# Computational notebook: a minibinder for a Tobe domain protein

Target, Tobe domain protein from Flavobacteriaceae (possibly one domain of it): MNRLTGRIKNLVVEGNITLVTLMLKGDLKIKTLVIDTPETAEYLEVNQEVNVLFNETEVVIALESTSGLSLENKISCRVSAIQRGKLLSNIELECPAGTLRALVGTEALADLEIESGQRVQAMIKLNEVMLSPR

Starting design, a 90-residue minibinder: DNKDSIFSFVMELLIKDFEHFVKNMLLQYLLSRGIEVDEEIMEELWDEFENKYVDKLDKLQKEAKSGVPPDDILKEIKELFKEFMKELNQ

Predicted complex (target, then binder):
Amino acid sequence: MNRLTGRIKNLVVEGNITLVTLMLKGDLKIKTLVIDTPETAEYLEVNQEVNVLFNETEVVIALESTSGLSLENKISCRVSAIQRGKLLSNIELECPAGTLRALVGTEALADLEIESGQRVQAMIKLNEVMLSPR
Amino acid sequence: DNKDSIFSFVMELLIKDFEHFVKNMLLQYLLSRGIEVDEEIMEELWDEFENKYVDKLDKLQKEAKSGVPPDDILKEIKELFKEFMKELNQ
């Protein structure tokens, strides 16, 4: 589980759903949907500091030049390490908000010619980001 | 995004990715209430939840496909989470 720290910048409440916009270190924005409201979860308050959580298996790696993808969360990163397995590879990424990990197919990684030291985009779907109180 | 955009997005997930979406909702529910779970514990909790509520979950999935508003479906799922958590605390 990736774990970053963010501060709630904006809340859009619709019924039992809240669209949360978070600001992370380095002016990084992350968005998520939570099935709570400020009335049902007290931590949902602008300027509240929260843990930002997402699974390594839900991180999509794209080349820095990639465009036209509809994933809501896109983080510019540098590849700091690759641990290659037979079928799956662990990728360690650095961004201003900290270290991320991604678990991706080894053949897909090779096909994209991704190497340590390269800049890439880490992408995460809106519904795969979770929040927890400090 | 506006109101219609949020509900349209959630409806797609309820129709096309129901199990994964509800499992993520349960994990989010636990995490947002300060309950730490690792992957093994989460899989055990999900298995217990799904087995206990299989009939209600099947009904909710069918309701999503039939066009029941997503907010009503989410509200009922959240009530199942509340019931489930009461039993775990006993």

Every structure and every binding effect described here was computed; nothing was measured.

## Valine for Phe21, glutamine for Leu31, asparagine for Asp71

The starting design served as the baseline. This mutant carried valine in place of Phe21, glutamine in place of Leu31 and asparagine in place of Asp71. Phe21, on helix 2, only grazed the target's Ile35. Leu31, further along that helix, packed against the target's Leu53 and Met130. Asp71, on helix 4, lay against Gly15 and Asn16 of the target and hydrogen-bonded to both the side chain and the backbone of Asn16.

The predicted grip of the mutant on the target loosened greatly, and the baseline stood. The model found no trustworthy placement for it, so no new contacts could be read. Polar glutamine probably suited the oily Leu53 and Met130 poorly, but the three replacements were not separated.

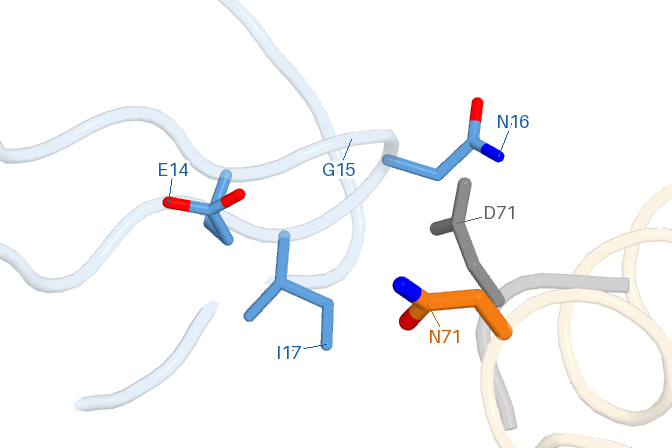
Asparagine in place of the binder's Asp71, laid onto the earlier design's pose: old side chain gray, new one orange, and the target's Glu14, Gly15, Asn16 and Ile17 blue. Each close-up shows one of several predicted models, with close polar atoms joined by dashes; some don't hold up in repeat predictions, and the text doesn't count them.

## Leucine for Gln28

Leucine in place of Gln28 was tested alone. Gln28, on helix 2, used its side chain to hydrogen-bond to the target's backbone at Leu33 and Ile35, and it packed against Val34.

The replacement was predicted to weaken binding to the target severely, so glutamine stayed. The mutant had no reliable modelled position. Leucine's side chain cannot hydrogen-bond, and the loss of those backbone bonds is the likely reason.

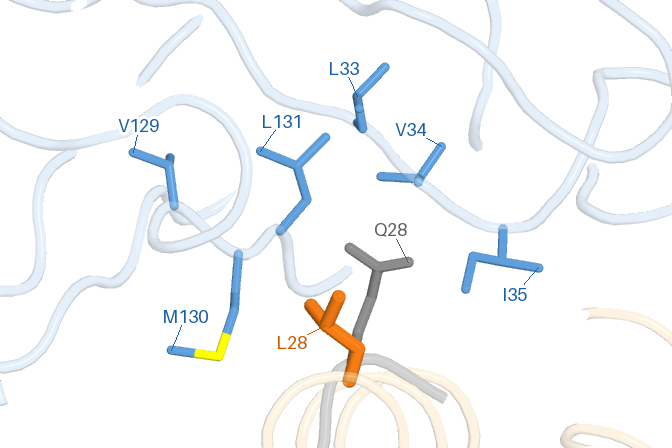
Leucine in place of the binder's Gln28, near the target's Leu33, Val34, Ile35 and Met130.

## Tyrosine for Phe9, aspartate for His20, serine for Asp71, glutamine for Lys78

This mutant had tyrosine in place of Phe9, aspartate in place of His20, serine in place of Asp71 and glutamine in place of Lys78. Phe9, on helix 1, packed against the target's Leu33, Leu126 and Asn127. His20 packed against Glu128 and hydrogen-bonded to it. Asp71 held Gly15 and Asn16 as before. Lys78, on helix 4, formed a salt bridge with Asp36 and a hydrogen bond to the backbone of Ile35.

Applied to this binder, the set was predicted to be plainly detrimental to binding the target, and none of it was kept. Tyr9 still packed against Leu33 and Asn127 and gained a hydrogen bond to Asn127. Asp20 had no steady contact with the target. Ser71 kept only a hydrogen bond from its own backbone to Asn16, and Gln78 kept the bond to Ile35 but not the salt bridge. Elsewhere, the binder's Ile6 gained packing on Leu33, while its Asn24 lost its contacts with Glu128 and Met130. One likely cost was aspartate facing Glu128, since like charges repel.

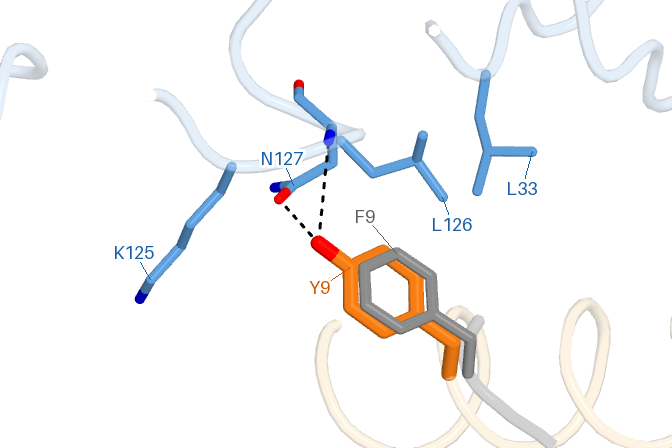
Tyrosine in place of the binder's Phe9, near the target's Leu33, Leu126 and Asn127.

## Valine for Phe9, tyrosine for Phe21, threonine for Leu31, proline for Arg33

Here valine took the place of Phe9, tyrosine of Phe21, threonine of Leu31 and proline of Arg33. Phe9, Phe21 and Leu31 had the contacts already described. Arg33, on helix 2, formed a salt bridge with the target's Asp36.

Relative to the baseline, the modelled affinity of this binder for the target was far lower, and the baseline was unchanged. No dependable pose emerged. Proline carries no charge to pair with Asp36 and tends to disrupt helices, which may have contributed, though four changes were made at once.

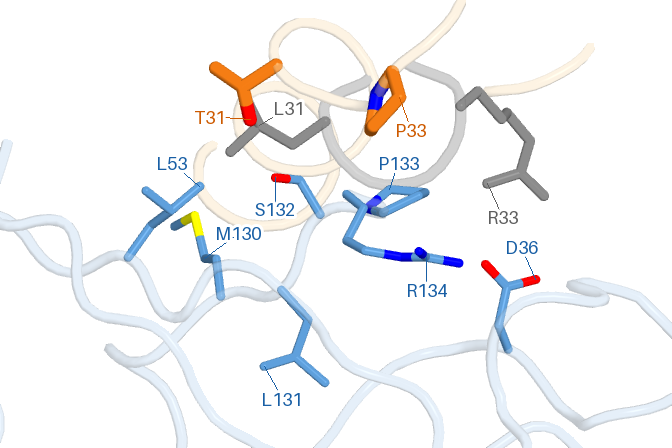
Threonine in place of the binder's Leu31 and proline in place of its Arg33, laid onto the earlier design's pose, near the target's Asp36, Leu53, Met130 and Ser132.

## Asparagine for Lys3, leucine for Phe7, tyrosine for Leu27, arginine for Leu74

The mutant carried asparagine in place of Lys3, leucine in place of Phe7, tyrosine in place of Leu27 and arginine in place of Leu74. Lys3, in the loop before helix 1, formed a salt bridge with the target's Glu14. Phe7 packed against Glu14 and Ile17, Leu27 against Met130, and Leu74, on helix 4, against Ile17 and Ile35.

The computed interface was likely much worse than the baseline's, and all four were dropped. The model could not settle the mutant on the target. Arginine would put a charge between two isoleucines, a plausible but unisolated cause.

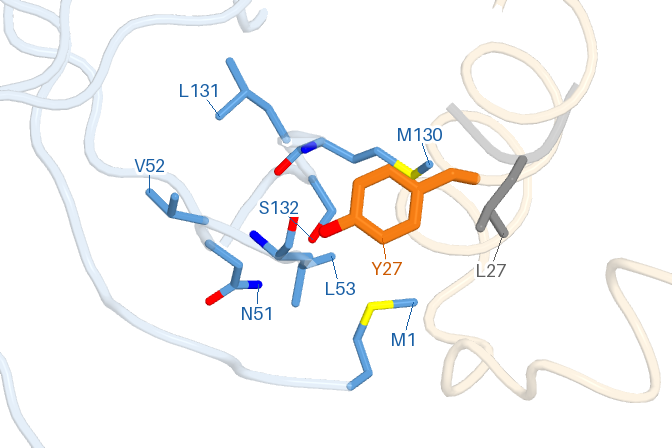
Tyrosine in place of the binder's Leu27, laid onto the earlier design's pose, near the target's Leu53, Met130 and Leu131.

## Glutamine for Met25

Glutamine in place of Met25 was a single replacement. Met25, on helix 2, packed against the target's Ile35.

With glutamine here, the binder's engagement with the target was predicted to be enhanced, and the replacement was carried forward. Gln25 still packed against Ile35 and added side-chain hydrogen bonds to the backbone of Leu33 and Ile35. Around it, the binder's Phe21 now packed against Ile35, Asn24 bonded to the backbone of Asn127, and Ile6 moved its packing from Ile17 to Leu19. Phe7 and Val10 lost their packing on Ile17. The new backbone bonds, which methionine could not offer, probably outweighed those losses.

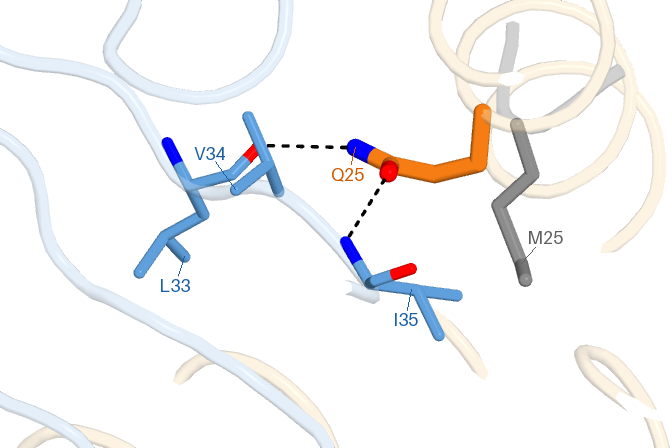
Glutamine in place of the binder's Met25, near the target's Leu33, Val34 and Ile35.

## Serine for Asp4, isoleucine for Leu27, glycine for Ser32, aspartate for Glu39

On the Gln25 baseline, serine replaced Asp4, isoleucine replaced Leu27, glycine replaced Ser32 and aspartate replaced Glu39. Leu27 packed against the target's Met130 and Ser32 against Tyr43. Asp4 and Glu39 had no steady contact with the target.

The predicted grip of this mutant on the target tightened, and all four replacements were carried forward. Ile27 kept its packing on Met130. Gly32 only skimmed Tyr43, Leu131 and Pro133, Asp39 came near Met1, and Ser4 touched nothing steadily. The binder's Leu31 gained packing on Ser132. These small shifts do not explain the gain, and no single replacement can be credited.

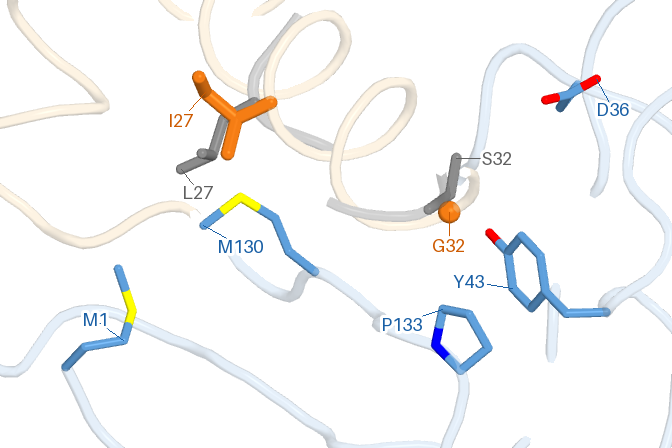
Glycine in place of the binder's Ser32 and isoleucine in place of its Leu27, near the target's Met1, Tyr43, Met130 and Pro133.

## Glutamate for Asp17

Glutamate in place of Asp17 kept the charge and lengthened the side chain. Asp17, in the loop between helices 1 and 2, made only slight contact with the target's Asn127.

The replacement was predicted to weaken binding to the target drastically, so aspartate stayed. The mutant's placement was too uncertain to read. So slight a contact does not account for so large a drop.

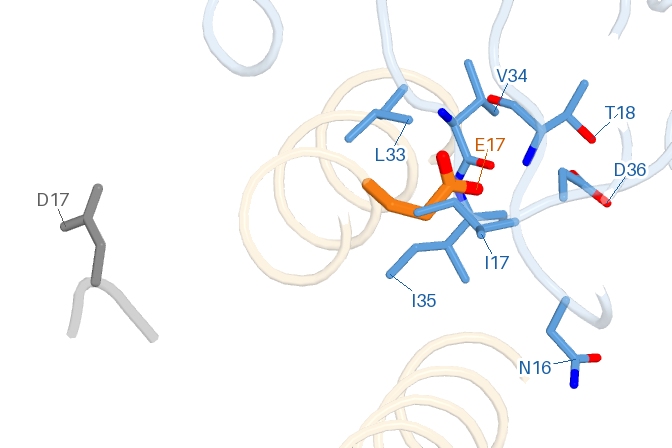
Glutamate in place of the binder's Asp17, laid onto the earlier design's pose, with the target's Ile17, Leu33 and Ile35 among the residues drawn.

## Tyrosine for Phe7, lysine for His20, lysine for Gly32, isoleucine for Asp71

This mutant had tyrosine in place of Phe7, lysine in place of His20, lysine in place of Gly32 and isoleucine in place of Asp71. Phe7 packed against the target's Glu14, and His20 packed against and hydrogen-bonded to Glu128. Gly32 skimmed Tyr43, Leu131 and Pro133. Asp71 packed against Gly15 and bonded to the side chain and backbone of Asn16.

Applied to this binder, the set was predicted to be strongly detrimental to binding the target, and the baseline stood. No believable pose was returned. Isoleucine's side chain cannot replace the hydrogen bonds to Asn16, a likely contributor among four changes.

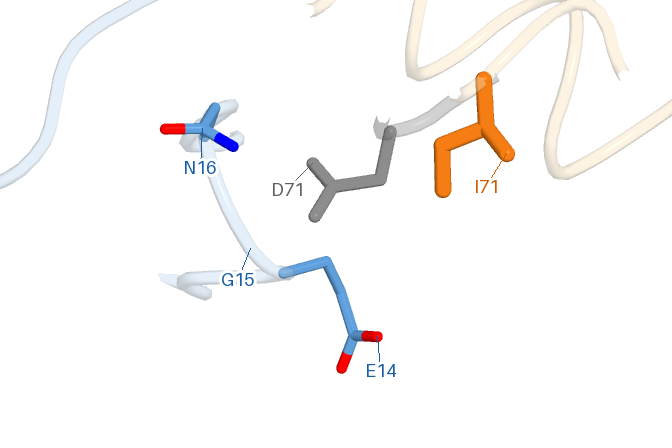
Isoleucine in place of the binder's Asp71, laid onto the earlier design's pose, near the target's Glu14, Gly15 and Asn16.

## Leucine for Phe7, phenylalanine for Ile27, proline for Val54, alanine for Ser66

Leucine replaced Phe7, phenylalanine replaced Ile27, proline replaced Val54 and alanine replaced Ser66. Phe7 packed against the target's Glu14 and Ile27 against Met130. Val54 and Ser66, both on helix 3, had no steady contact with the target.

Relative to the baseline, the modelled affinity of this binder for the target was neither clearly raised nor lowered, and the set was not carried forward. Leu7 still packed against Glu14, while Phe27 merely brushed Met130. Pro54 and Ala66 stayed clear of the target. The binder's Ile6 gained a hydrogen bond from its backbone to Glu14 and Val10 regained packing on Ile17, but Lys3 lost its packing on Glu14. Small gains and losses may have cancelled.

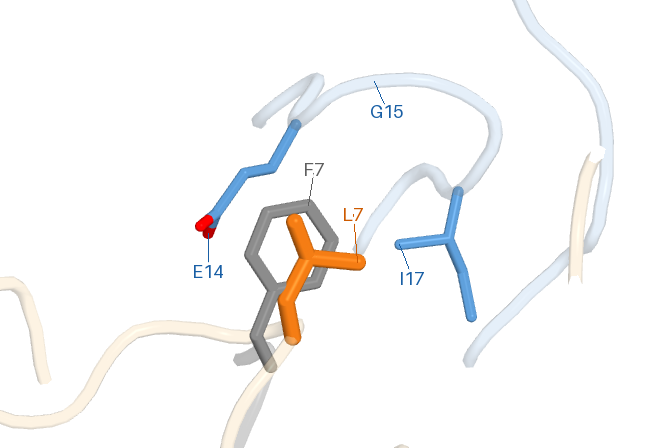
Leucine in place of the binder's Phe7, near the target's Glu14, Gly15 and Ile17.

## Lysine for Ile6, leucine for Phe21, glutamine for Tyr29, arginine for Lys75

The replacements were lysine for Ile6, leucine for Phe21, glutamine for Tyr29 and arginine for Lys75. Ile6, on helix 1, packed against the target's Glu14 and Leu19. Phe21 packed against Ile35, Tyr29 against Asp36, and Lys75, on helix 4, against Asn16.

The computed interface was likely far worse than the baseline's, and nothing was kept. The complex could not be modelled with confidence. A charged lysine beside oily Leu19 may have hurt, but the other three changes cannot be excluded.

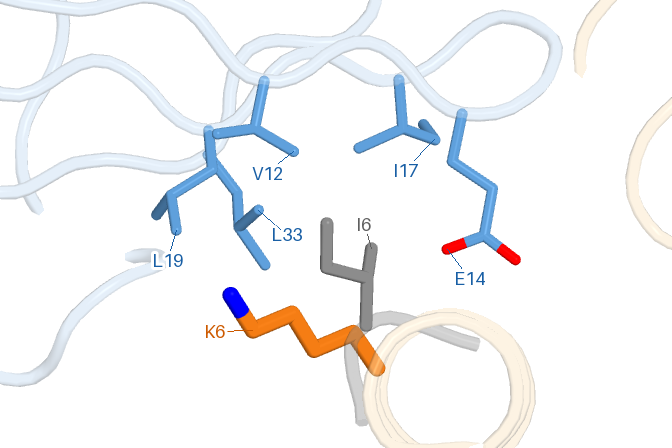
Lysine in place of the binder's Ile6, near the target's Val12, Glu14, Ile17 and Leu19.

## Lysine for Leu74

Lysine in place of Leu74 was tested alone. Leu74 packed against the target's Ile17 and Ile35.

With lysine here, the binder's engagement with the target was predicted to be badly impaired, and leucine stayed. The model gave no firm pose. A charge placed against two isoleucines is the likely reason.

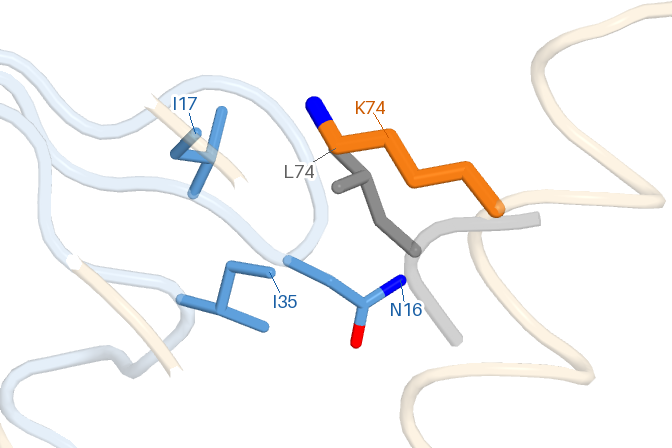
Lysine in place of the binder's Leu74, laid onto the earlier design's pose, near the target's Asn16, Ile17 and Ile35.

## Leucine for Ile77

Leucine in place of Ile77 swapped one oily side chain for another of equal size but different shape. Ile77, on helix 4, lightly touched the target's Ile35.

The predicted grip of this mutant on the target loosened greatly, and isoleucine stayed. No secure placement was found. The contacts do not explain a fall this large.

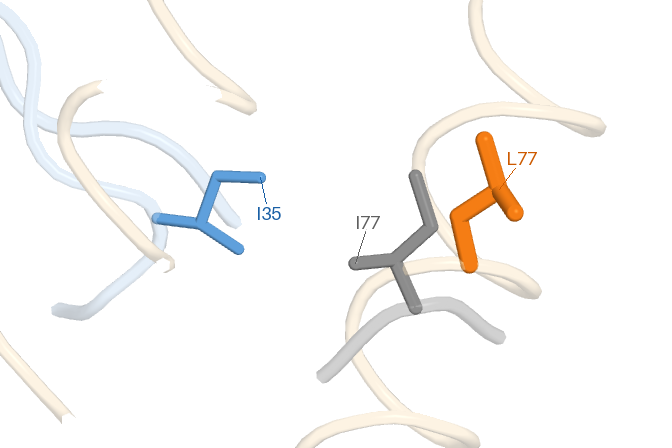
Leucine in place of the binder's Ile77, laid onto the earlier design's pose, near the target's Ile35.

## Aspartate for Phe21, methionine for Leu31, asparagine for Lys75, serine for Lys78

Aspartate replaced Phe21, methionine replaced Leu31, asparagine replaced Lys75 and serine replaced Lys78. Phe21 packed against the target's Ile35, Leu31 against Met130 and Ser132, and Lys75 against Asn16. Lys78 packed against Ile35, Asp36 and Thr40, with a salt bridge to Asp36 and a hydrogen bond to Thr40.

Together the replacements were predicted to weaken binding to the target severely, and the baseline held. The mutant's pose could not be trusted. Uncharged serine cannot form the salt bridge with Asp36, which probably counted, though its share is unknown.

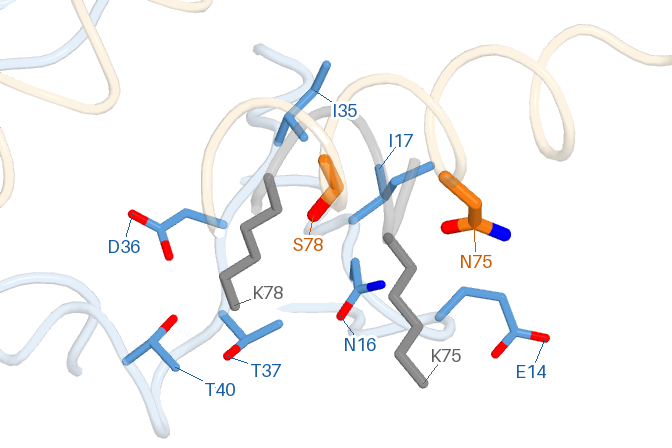
Serine in place of the binder's Lys78 and asparagine in place of its Lys75, near the target's Asn16, Ile35, Asp36 and Thr40.

## Glutamate for Lys3

Glutamate in place of Lys3 reversed the charge. At this stage Lys3 packed against the target's Glu14, without a salt bridge.

Applied to this binder, the replacement was predicted to be about neutral for binding the target, and lysine was kept. Glu3 made no steady contact with the target. Lys3's packing on Glu14 therefore probably contributed little.

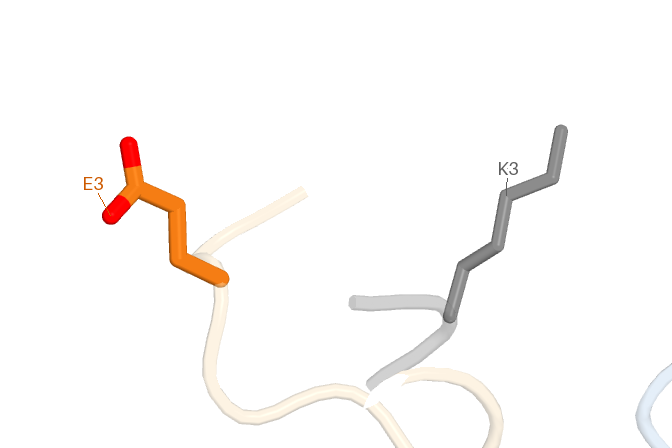
Glutamate in place of the binder's Lys3, with the old binder laid onto the new pose; no target residue is close enough to be drawn.

## Tyrosine for Phe9, histidine for Arg33, alanine for Leu74

Tyrosine replaced Phe9, histidine replaced Arg33 and alanine replaced Leu74. Phe9 packed against the target's Leu33 and Leu126. Arg33 formed a salt bridge with Asp36 and a hydrogen bond to the backbone of Thr40. Leu74 packed against Ile17 and Ile35.

Relative to the baseline, the modelled affinity of this binder for the target was raised, and all three replacements were carried forward. Tyr9 kept its packing and gained a hydrogen bond to Asn127. His33 hydrogen-bonded to Asp36 and packed against Ala41, and Ala74 still packed against both isoleucines. The binder's Ile6, Phe7 and Val10 all gained packing on Ile17, while Lys78 lost its packing on Ile35. Tyrosine's added polar group may have helped, but the three changes were not tested apart.

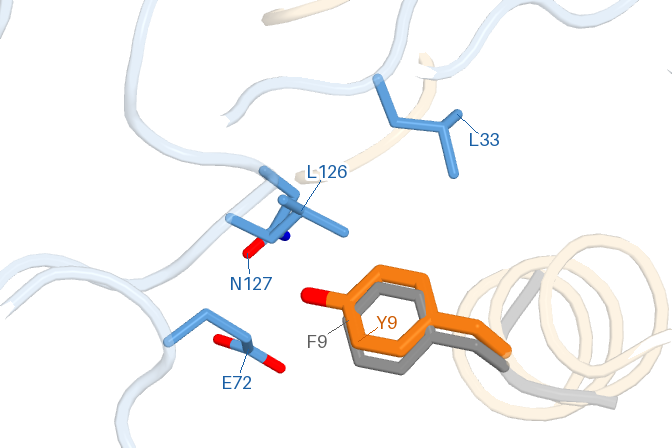
Tyrosine in place of the binder's Phe9, near the target's Leu33, Glu72, Leu126 and Asn127.

## Histidine for Phe21, phenylalanine for Leu31, aspartate for Ala74, phenylalanine for Lys78

On the updated baseline, histidine replaced Phe21, phenylalanine replaced Leu31, aspartate replaced Ala74 and phenylalanine replaced Lys78. Phe21 packed against the target's Ile35, Leu31 against Ser132, and Ala74 against Ile17 and Ile35. Lys78 held Asp36 through a salt bridge and Thr40 through a hydrogen bond.

The computed interface was likely far worse than the baseline's, and the set was dropped. No credible pose was obtained. Aspartate would set a charge against Ile17 and Ile35, a likely but unisolated cause.

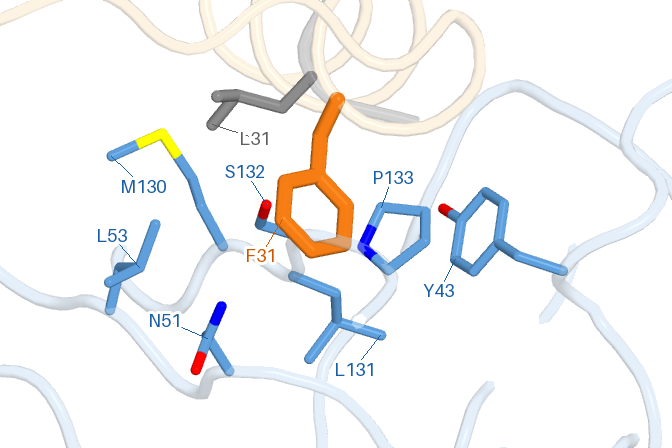
Phenylalanine in place of the binder's Leu31, laid onto the earlier design's pose, near the target's Tyr43, Leu53, Met130 and Ser132.

## The overall best design

The best design was the mutant with Tyr9, His33 and Ala74, which also carried Ser4, Gln25, Ile27, Gly32 and Asp39. Its predicted binding was far better than that of the starting design, and its modelled pose was confident.

Best design: DNKSSIFSYVMELLIKDFEHFVKNQLIQYLLGHGIEVDDEIMEELWDEFENKYVDKLDKLQKEAKSGVPPDDIAKEIKELFKEFMKELNQ

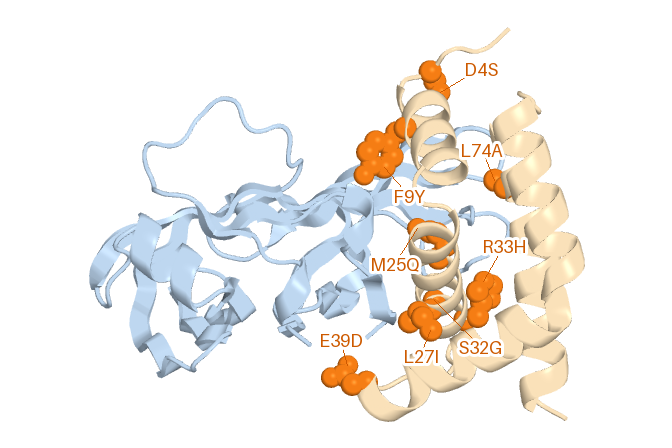
The whole final complex, with the target pale blue, the binder pale orange, and the side chains that differ from the start shown as orange spheres.

## What this target wants from a binder

The predictions favor a binder that lays oily side chains over the target's Ile17 and Ile35 and hydrogen-bonds to the exposed backbone nearby. The clearest lessons come from single replacements. Position 74 wants an uncharged, oily side chain: leucine and alanine both kept their packing, whereas lysine alone was predicted to be ruinous. Position 25 favors glutamine over methionine, and position 28 favors glutamine over leucine; both glutamines can reach polar groups on the target. Asp17 and Ile77 are best left alone, although their contacts do not show why. Position 3 is forgiving, since lysine and glutamate came out level.

Other lessons are less certain because edits came together. Phe21, Leu31, Asp71 and Lys78 are safest kept, as every set that changed them was predicted to do worse. At position 78, a positive charge suits the target's Asp36. At position 33, arginine and histidine both engaged Asp36, while proline appeared only in a failed set. At position 9, an aromatic ring packs well, but tyrosine appeared in both a weaker and a stronger set. Position 20 favors histidine beside Glu128; aspartate and lysine appeared only in weaker sets. Above all, the predictions advise against placing charge against Ile17 and Ile35, or giving up hydrogen bonds to the target's backbone without replacing them.